The target is a bacterial protein of the cyclase family, and the binder is an antibody Fv with a heavy chain (HC) and a light chain (LC).

Target sequence: MPDRDLSHPIATGMPTYPGDPSVRVSPAATLATDGVRVSHLELGSHTGTHVDAPAHVIPSGRTVDQIDPGQLIGPALVLRATNPRPTEPVVIKELPANLPRIVLLATGWDTHFDSPAALTHPYVSLELAQALWSRGARVLGLDTVSPDRSDNPSHPPKLPVHSFWLGQDGLIVENLVGLVSLPPQVQVVMLPLNLVGGDGAPIRALAR

Starting design: VH: DVQLQESGPGLVKPSQSLSLTCTVTGYSITRRYDWNWIRQFPGNKLEWMGYISSSGSTNYNPSLKSRISITRDTSKNQFFLQLNSVTTEDTATYYCAIFTWRGSYWGQGTLVTVSA VL: DIVLTQSPTIMSVSPGEKVTLTCSASSSIYSILLYWYQQKPGSSPKVWIYSASNLASGVPARFSGSGSGTSYSLTISSMEAEDAASYFCLQFNSPSYTFGGGTKLELK

Predicted starting complex, target first:
Amino acid sequence: MPDRDLSHPIATGMPTYPGDPSVRVSPAATLATDGVRVSHLELGSHTGTHVDAPAHVIPSGRTVDQIDPGQLIGPALVLRATNPRPTEPVVIKELPANLPRIVLLATGWDTHFDSPAALTHPYVSLELAQALWSRGARVLGLDTVSPDRSDNPSHPPKLPVHSFWLGQDGLIVENLVGLVSLPPQVQVVMLPLNLVGGDGAPIRALAR
Amino acid sequence: DVQLQESGPGLVKPSQSLSLTCTVTGYSITRRYDWNWIRQFPGNKLEWMGYISSSGSTNYNPSLKSRISITRDTSKNQFFLQLNSVTTEDTATYYCAIFTWRGSYWGQGTLVTVSA
Amino acid sequence: DIVLTQSPTIMSVSPGEKVTLTCSASSSIYSILLYWYQQKPGSSPKVWIYSASNLASGVPARFSGSGSGTSYSLTISSMEAEDAASYFCLQFNSPSYTFGGGTKLELK
């Protein structure tokens, strides 16, 4: 299988989760004036395809710069959601008794990323998250904006899967692209920017 | 810049099928977005009919689900509306469109009259 | 389906008057998924206010939006001739998107 890019492009005006910083990419130096091209990047730590570190929701949780990169590289199992429906829980028909460290839940919702429908994604129930964890998964990758519901406005937000998974020092990868077209077993590289003290960081994710 | 243009017959007889084409230029229909059909009735009411996603998955308005089909030809960068068993109540201006987080892109619309 | 109700169907307003258009939902919706569209005769609808309260590009500052749950409004602080148009709300909260019935805003 040729290498597959599992990442959304980052560009000015791209979608961000409600309340997150806007994305702006602007010239800092131009070829015409300066002989080189350099951009200024303004973006949130959870922009596009990204990793959530435990620090995202856990006060003393590990930060992005404290994550061993080897945890985000290796064999992954792609689990397809059965008939994924908006705002309903993800259903996995048959869950293997033992899972690799990295599991990718494929819903196909990445095709909605550029529309408001992105927020009506299927969600991961706490029961499913617990089942994945008990079978060996430690890195949960998704093609949705969140494993938790995004259509439920509350303050503070209710994030049972974030709390469970990150609270046990697990990692979450959000906004992956093209998972439904992957074979069941792949090798992935999902390395975040090495942001000191970061609660998350954008990645360039690949499958090979 | 993405541009959408509706085309098809402006007159359809009752009980026949309405078929429309949306031709998209400046953007590939397989890259991103959901590619929608919307109609506007005499008297101004708007109705979302359904979409085909960039991956080819469809989602239909439940009130039309038994009569509607949205398909595409990716080689021509086109997507299509078929509405079966039409009545005079299906007389409307038909639009193809995409919705984004901060905006939308619409075709100019095409009037379809259902009349004997 | 979530039903969006806009009333009245037609509203006539003098220049300079404050205008408030309402959109009522049959069940609670997430405000970020409630949009307002403006449509003038002969043109397709345009997003006017996105996510309940944010002005689309090019929309004059006299417009504002507010609301949550089942009750949303679009306000024009001072009516101008160019504001005469039809205004529709649209929700993306359910998989079946629905528009309000629209309010035609006319200059008196």
């Amino acid at each position: 299988m040729p290498d597959r890019d599992l990442s959304h492009p980052i560009a000015t005006g791209m979608p961000t989760y409600p309340g997150d910083p806007s994305v702006r990419v602007s010239p800092a130096a131009t070829l015409a004036t300066d002989g080189v091209r350099v951009s200024h990047l303004e973006l949130g730590s959870h922009t596009g395809t990204h990793v959530d570190a435990p620090a995202h929701v856990i006060p003393s949780g590990r930060t992005v710069d404290q994550i061993d990169p080897g945890q985000l590289i290796g064999p992954a199992l792609v689990l397809r959601a059965t008939n994924p429906r908006p705002t309903e829980p993800v259903v996995i028909k048959e869950l293997p008794a033992n899972l690799p460290r990295i599991v990718l839940l494929a819903t196909g919702w990445d095709t909605h990323f550029d529309s408001p429908a992105a927020l009506t994604h299927p969600y991961v129930s706490l029961e499913l998250a617990q089942a994945l964890w008990s079978r060996g998964a430690r890195v949960l990758g998704l093609d949705t904006v969140s494993p938790d519901r995004s259509d439920n406005p509350s303050h503070p937000p209710k994030l049972p899967v974030h709390s469970f998974w990150l609270g046990q020092d697990g990692l979450i990868v959000e906004n992956l692209v093209g998972l439904v077209s992957l074979p069941p077993q792949v090798q992935v590289v999902m390395l975040p920017l090495n942001l000191v003290g970061g609660d998350g960081a954008p990645i360039r994710a690949l499958a090979r | 810049d993405v541009q959408l243009q509706e085309s098809g017959p402006g007159l359809v007889k009752p009980s026949q099928s309405l078929s429309l084409t949306c031709t998209v230029t400046g953007y590939s229909i397989t890259r991103r977005y959901d590619w929608n059909w919307i109609r506007q009735f005499p008297g101004n009411k708007l109705e979302w009919m359904g979409y085909i996603s960039s991956s080819g998955s469809t989602n239909y308005n439940p009130s039309l689900k038994s009569r509607i089909s949205i398909t595409r030809d990716t080689s021509k960068n086109q997507f299509f509306l078929q509405l079966n068993s039409v009545t005079t109540e299906d007389t409307a201006t038909y639009y193809c469109a995409i919705f984004t987080w901060r905006g939308s892109y619409w075709g100019q619309g095409t009037l379809v009259t259902v009349s004997a | 389906d979530i039903v969006l109700t806009q009333s009245p169907t037609i509203m006539s307003v003098s220049p300079g008057e404050k205008v408030t258009l309402t959109c009522s939902a049959s069940s609670s919706i997430y405000s970020i998924l409630l949009y307002w569209y403006q449509q003038k005769p002969g043109s397709s609808p345009k997003v006017w206010i996105y996510s309940a309260s944010n002005l689309a590009s090019g929309v004059p500052a006299r417009f504002s939006g507010s609301g949550s749950g089942t009750s949303y409004s679009l306000t024009i602080s001072s009516m101008e001739a160019e504001d005469a148009a039809s205004y529709f709300c649209l929700q993306f909260n359910s998989p079946s998107y629905t528009f309000g019935g629209g309010t035609k805003l006319e200059l008196k």

The site spans the target's helices and loops from D110 to T120, with neighboring loops around P15, P86 and P153. Numbering is sequential along each chain, and residues without an HC or LC label are the target's. All structures and binding effects are computed, so experiments might tell a different story. Each variant is compared with the template, the best design so far, and its replacements are dropped unless it becomes the new template.

## Variant 1

Q: What does HC F99L do in CDR-H3?

A: Predicted binding is reduced. HC F99 only grazes D114, S115 and P116, and the leucine variant has no reliable pose, so the contacts leave the loss unexplained.

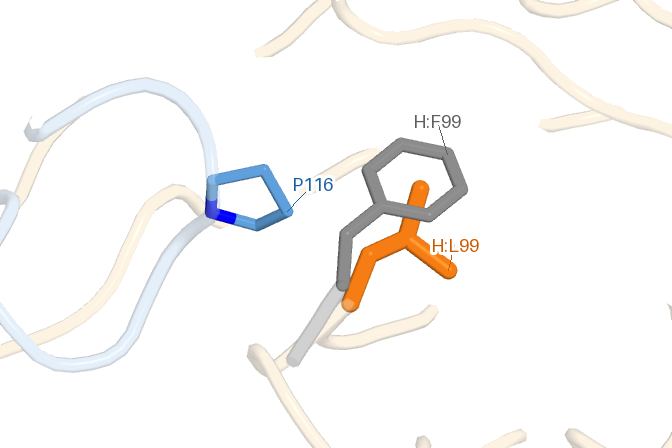
HC F99L near P116, with the old side chain gray, the new one orange and target residues blue. Only one of the repeated predictions is pictured each time, with dashes for its possible hydrogen bonds; a bond that most other predictions lack is treated as absent in the text.

## Variant 2

Q: How does HC W101R, in CDR-H3, fare?

A: It is computed to be unfavorable. The tryptophan packs against P15, D114, S115, P116 and L119 and hydrogen-bonds to the backbone of F113 and S115. Losing its broad ring may be costly in this setting, but the arginine variant cannot be placed with confidence.

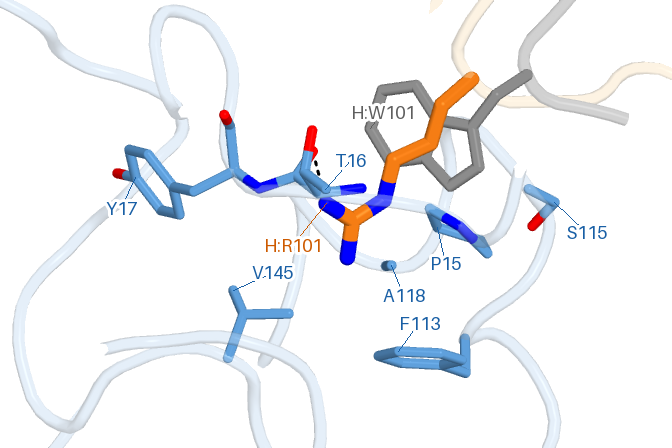
HC W101R with P15, T16, F113 and S115.

## Variant 3

Q: What happens when HC W101F joins LC L33Y in CDR-L1?

A: The pair is expected to hurt. Phenylalanine lacks tryptophan's hydrogen-bond donor, while tyrosine adds bulk where LC L33 rests on P116 and L119. No dependable pose emerges, and either could be responsible.

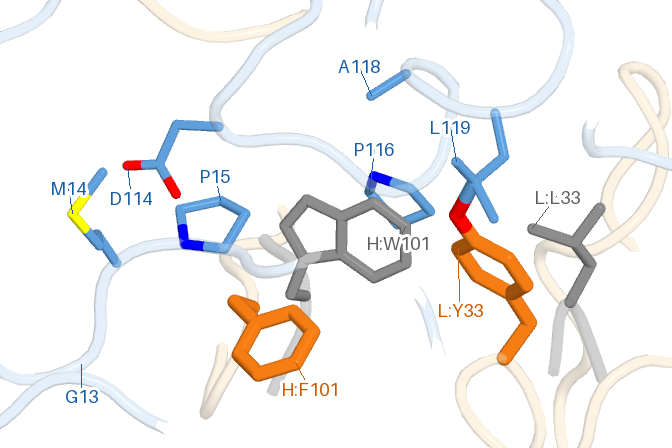
HC W101F and LC L33Y near P15, D114, P116 and L119.

## Variant 4

Q: What follows from HC D34N/Y51R, in CDR-H1 and CDR-H2?

A: This is predicted to be deleterious. In the template, both residues pack on H112, and HC D34 also hydrogen-bonds to it. A more positive surface may suit the histidine poorly, though the variant's pose is uncertain.

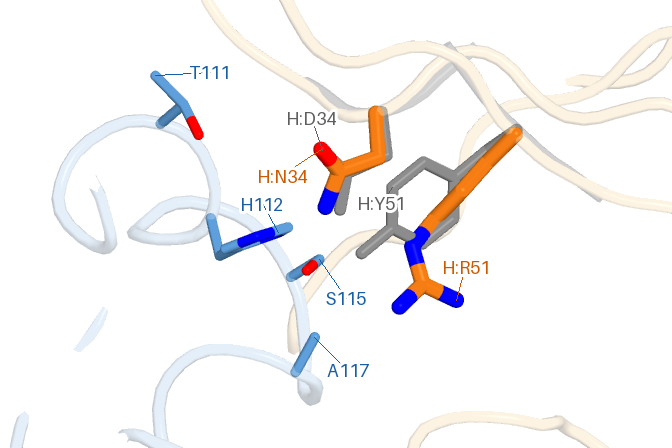
HC D34N/Y51R laid onto the earlier design's pose, near T111, H112, S115 and A117.

## Variant 5

Q: How does HC R32P/W101R perform with LC I32G, altering CDR-H1, CDR-H3 and CDR-L1?

A: Predicted binding is improved, and this becomes the template. HC P32 packs on T111, giving up the arginine's hydrogen bond to H8 and salt bridge with D114. HC R101 packs on P15 and S115 and hydrogen-bonds to the backbone of T16, F113 and D114, the last through its own backbone. LC G32 loses the isoleucine's contact with P18 and L119, and HC D34 stops packing on H112.

Since HC W101R alone was unfavorable, its partners may let the loop settle differently.

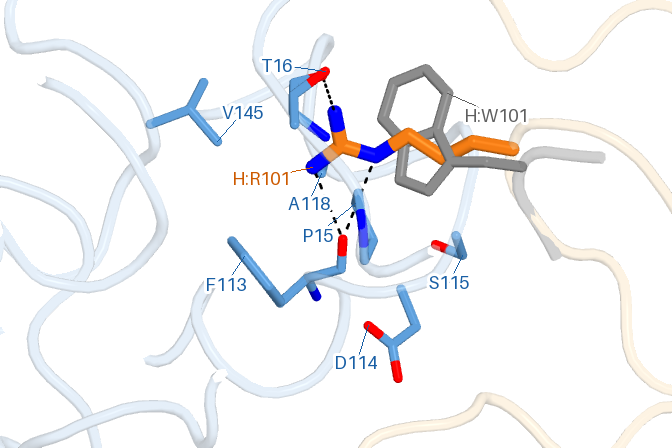
HC W101R with P15, T16, F113, D114 and S115.

## Variant 6

Q: What is the effect of LC S96P in CDR-L3?

A: It is expected to hurt. Neither residue keeps steady contact with the target. The cause may be indirect, with proline constraining the loop beside LC P95, which rests on P86 in the starting design.

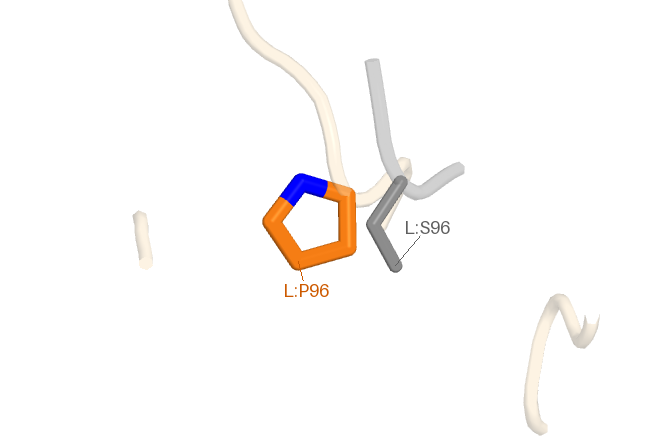
LC S96P, with no target residue close enough to be drawn.

## Variant 7

Q: What comes of HC S54G, in CDR-H2, with LC Y30F, in CDR-L1?

A: Together they are computed to be unfavorable. Glycine loses the serine's light touch on T111. Without its hydroxyl, the LC ring trades P153 for P18 and S150 while staying on D151. That polar loop may prefer tyrosine, but neither replacement is isolated.

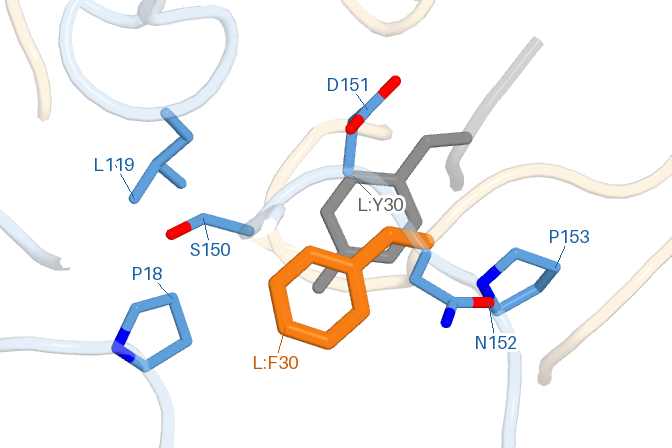
LC Y30F near P18, S150, D151 and P153.

## Variant 8

Q: How does HC S53A/F99L, in CDR-H2 and CDR-H3, compare?

A: It is predicted to be beneficial and becomes the template. HC A53 brushes T111 and H112, where serine had no steady contact. HC L99 only skims D114 through P116, whereas phenylalanine packed on P116.

Meanwhile HC T100 and HC R101 gain packing on D114, and the HC R101 backbone now hydrogen-bonds to that residue's side chain instead of its backbone. A reseated CDR-H3 may explain the gain. HC F99L was unfavorable in the starting design, so context seems to matter.

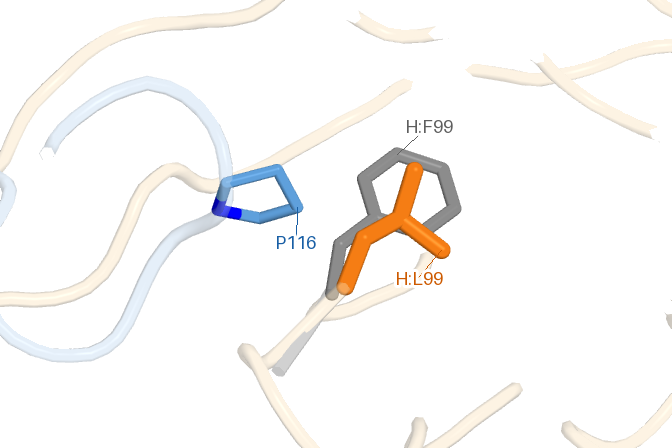
HC F99L beside P116.

## Variant 9

Q: What does HC Y33R/R101W/R102K do across CDR-H1 and CDR-H3?

A: Predicted binding is essentially unchanged. HC R33 forms a salt bridge with D114 in place of tyrosine's packing. HC W101 keeps P15 and a backbone link to D114, but lacks the arginine's wider contacts. HC K102, like the arginine before it, hardly reaches the target, and HC T100 leaves D114. The salt bridge may offset these losses.

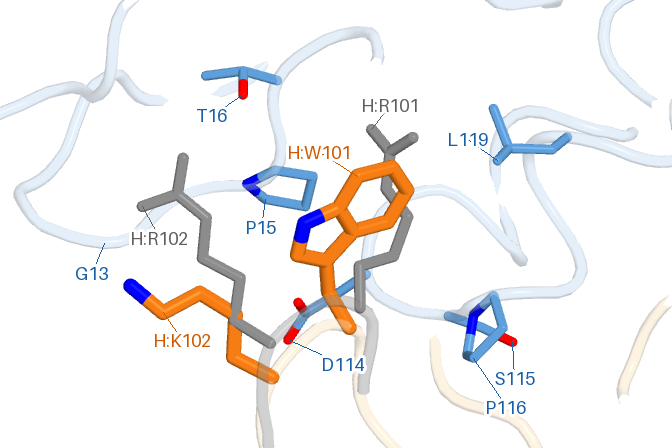
HC Y33R/R101W/R102K, showing HC R101W/R102K near G13, P15, T16 and D114.

## Variant 10

Q: How does HC D34Q/S54L fare with LC S28Q, in CDR-H1, CDR-H2 and CDR-L1?

A: The combination is computed to be strongly unfavorable. HC Q34 packs on H112 and S115 and still hydrogen-bonds to H112, but loses the aspartate's bond to S115. HC L54 packs on T111, and LC position 28 stays out of contact.

HC P32 gains a backbone bond with D114 and LC L33 reaches T120, yet HC T100 and HC R101 lose their hold on D114. The larger side chains may displace CDR-H3.

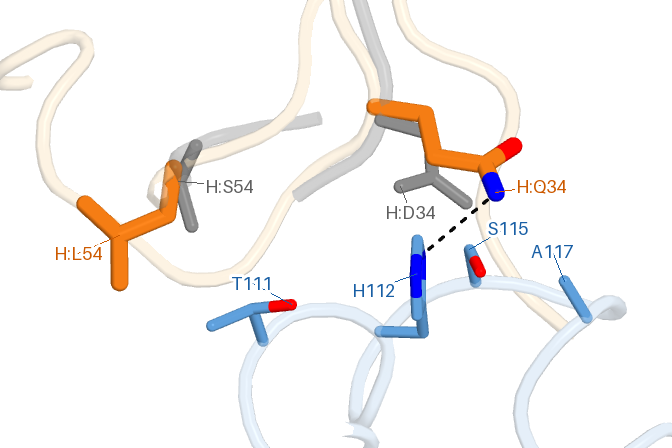
HC D34Q/S54L near T111, H112 and S115.

## Variant 11

Q: What about HC R102K alone, in CDR-H3?

A: It is predicted to be neutral. Arginine grazes G13, M14, T16 and S22, and lysine just G13 and M14, while HC R101 stops packing on P116. Either long, positive side chain appears acceptable at this edge.

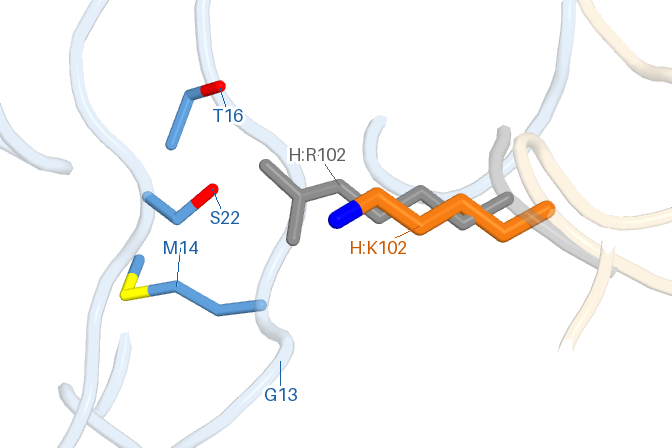
HC R102K near G13, M14, T16 and S22.

## Variant 12

Q: What results from HC R101W/R102I in CDR-H3?

A: Predicted binding is sharply reduced, and no trustworthy pose remains. The pair removes the arginine lying against P15 and D114 as well as its charged neighbor. Tryptophan was tolerated alongside HC Y33R/R102K, so the trouble may be the isoleucine or the overall loss of positive charge.

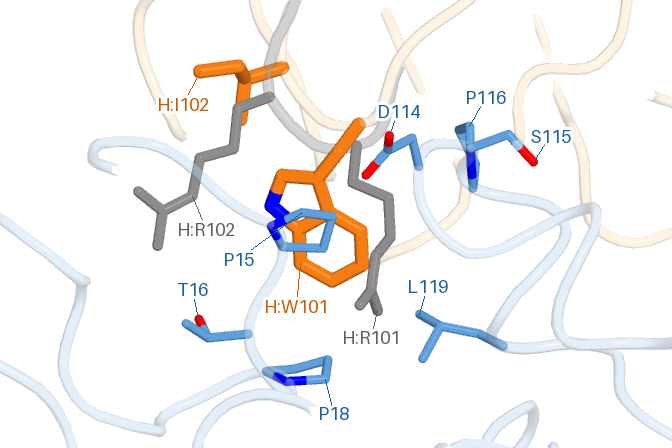
HC R101W/R102I near P15, T16, D114 and P116.

## Variant 13

Q: How does HC Y33D/Y51R behave with LC Y30F, in CDR-H1, CDR-H2 and CDR-L1?

A: The set is expected to hurt. HC D33 still packs on D114 but brings a like charge close, which probably repels it. HC R51 leaves H112 and merely brushes A117, while LC F30 trades P153 for S150.

HC R31 gains a salt bridge and HC P32 a backbone bond with D114, and HC D34 packs on S115. However, HC T100 and HC R101 again let go of D114. The blame cannot be apportioned.

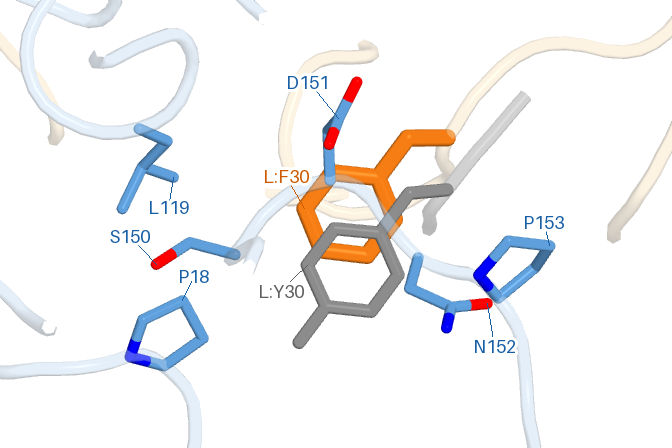
LC Y30F near S150, D151 and P153.

## Variant 14

Q: What does HC T100N/R101L do in CDR-H3?

A: It is predicted to be highly deleterious, with no credible pose. Both original residues pack on D114. Leucine offers neither charge nor side-chain hydrogen bonds, which may matter, though asparagine could also contribute.

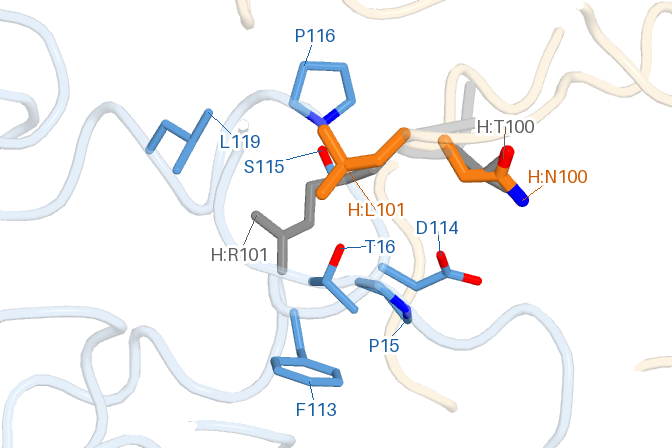
HC T100N/R101L near P15, F113, D114 and S115.

## Variant 15

Q: How does HC Y51T, in CDR-H2, turn out?

A: Predicted binding is reduced. Tyrosine packs on H112, whereas the short threonine makes no lasting contact, and HC T100 and HC R101 lose D114. The ring probably helps position the whole heavy chain, consistent with both variants carrying HC Y51R.

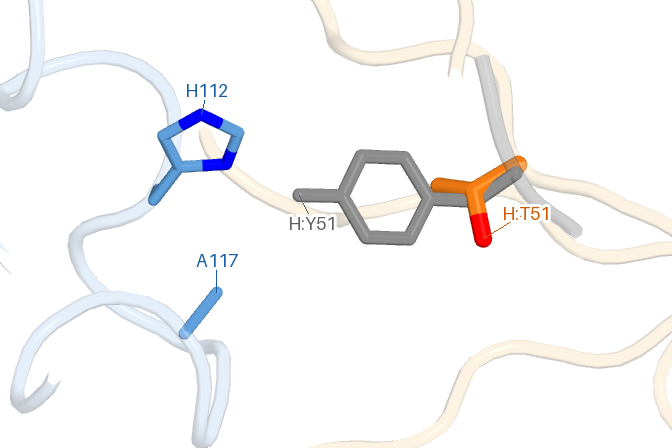
HC Y51T near H112 and A117.

## Variant 16

Q: What is the effect of HC P32H in CDR-H1?

A: It is computed to be unfavorable. Histidine packs on D114 instead of T111, and the HC R101 backbone bond reverts from the D114 side chain to its backbone. Compact proline may leave CDR-H3 better access to the aspartate.

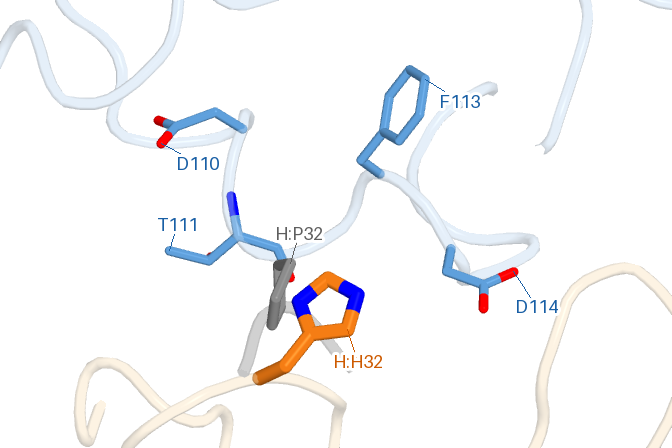
HC P32H near T111 and D114.

## Variant 17

Q: How does LC F92A, in CDR-L3, fare?

A: It is expected to help and becomes the template. Alanine still packs on P116, so the ring seems unnecessary. HC D34 gains packing on S115, while HC R101 loses it on P116. Less bulk may let the target's helix sit more comfortably between the chains.

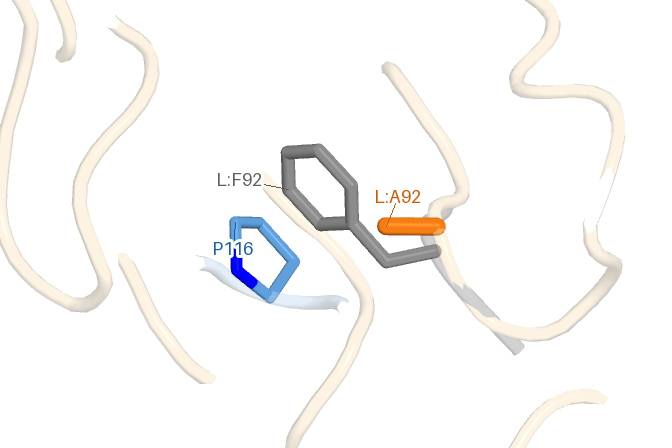
LC F92A beside P116.

## What the target wants

Variant 17 is the best overall, with a confidently modelled interface and predicted binding far better than the start. It carries HC R32P/S53A/F99L/W101R and LC I32G/F92A.

Final design: VH: DVQLQESGPGLVKPSQSLSLTCTVTGYSITRPYDWNWIRQFPGNKLEWMGYIASSGSTNYNPSLKSRISITRDTSKNQFFLQLNSVTTEDTATYYCAILTRRGSYWGQGTLVTVSA VL: DIVLTQSPTIMSVSPGEKVTLTCSASSSIYSGLLYWYQQKPGSSPKVWIYSASNLASGVPARFSGSGSGTSYSLTISSMEAEDAASYFCLQANSPSYTFGGGTKLELK

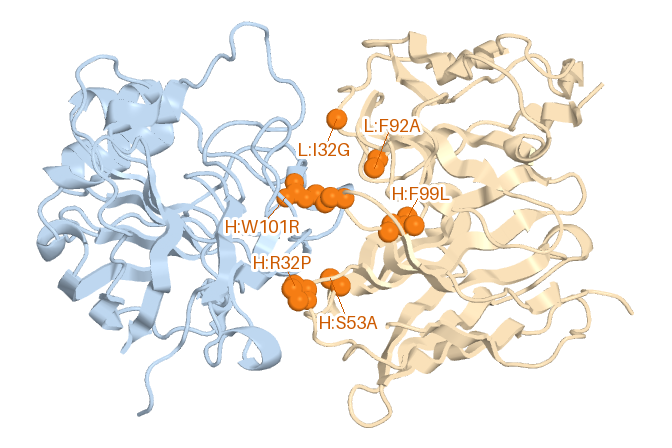
The whole final complex, with the target pale blue, the binder pale orange and side chains that differ from the start as orange spheres.

The predictions favor a close fit around T111 through P116. On the HC, that means compact P32 against T111, aromatic Y51 against H112, and the short acid D34 hydrogen-bonding to H112 and S115. HC Y33, T100 and R101 surround D114, with the arginine also reaching P15 and the T16 backbone. HC R102 hydrogen-bonds to T16 in the final model, though lysine was tolerated earlier. HC R101 and HC L99 are favored only in combination with other replacements.

On the LC, the predictions favor small A92 against P116, alongside nonpolar packing from L33 and Y35. LC Y30 covers D151 and P153, and LC P95 meets P86.

Replacements at HC P32 and HC Y51, and proline at LC position 96, are disfavored on their own. Combined variants also argue, less firmly, against an acid facing D114, larger residues at HC positions 34 and 54, phenylalanine at LC position 30, and stripping positive charge from the CDR-H3 tip.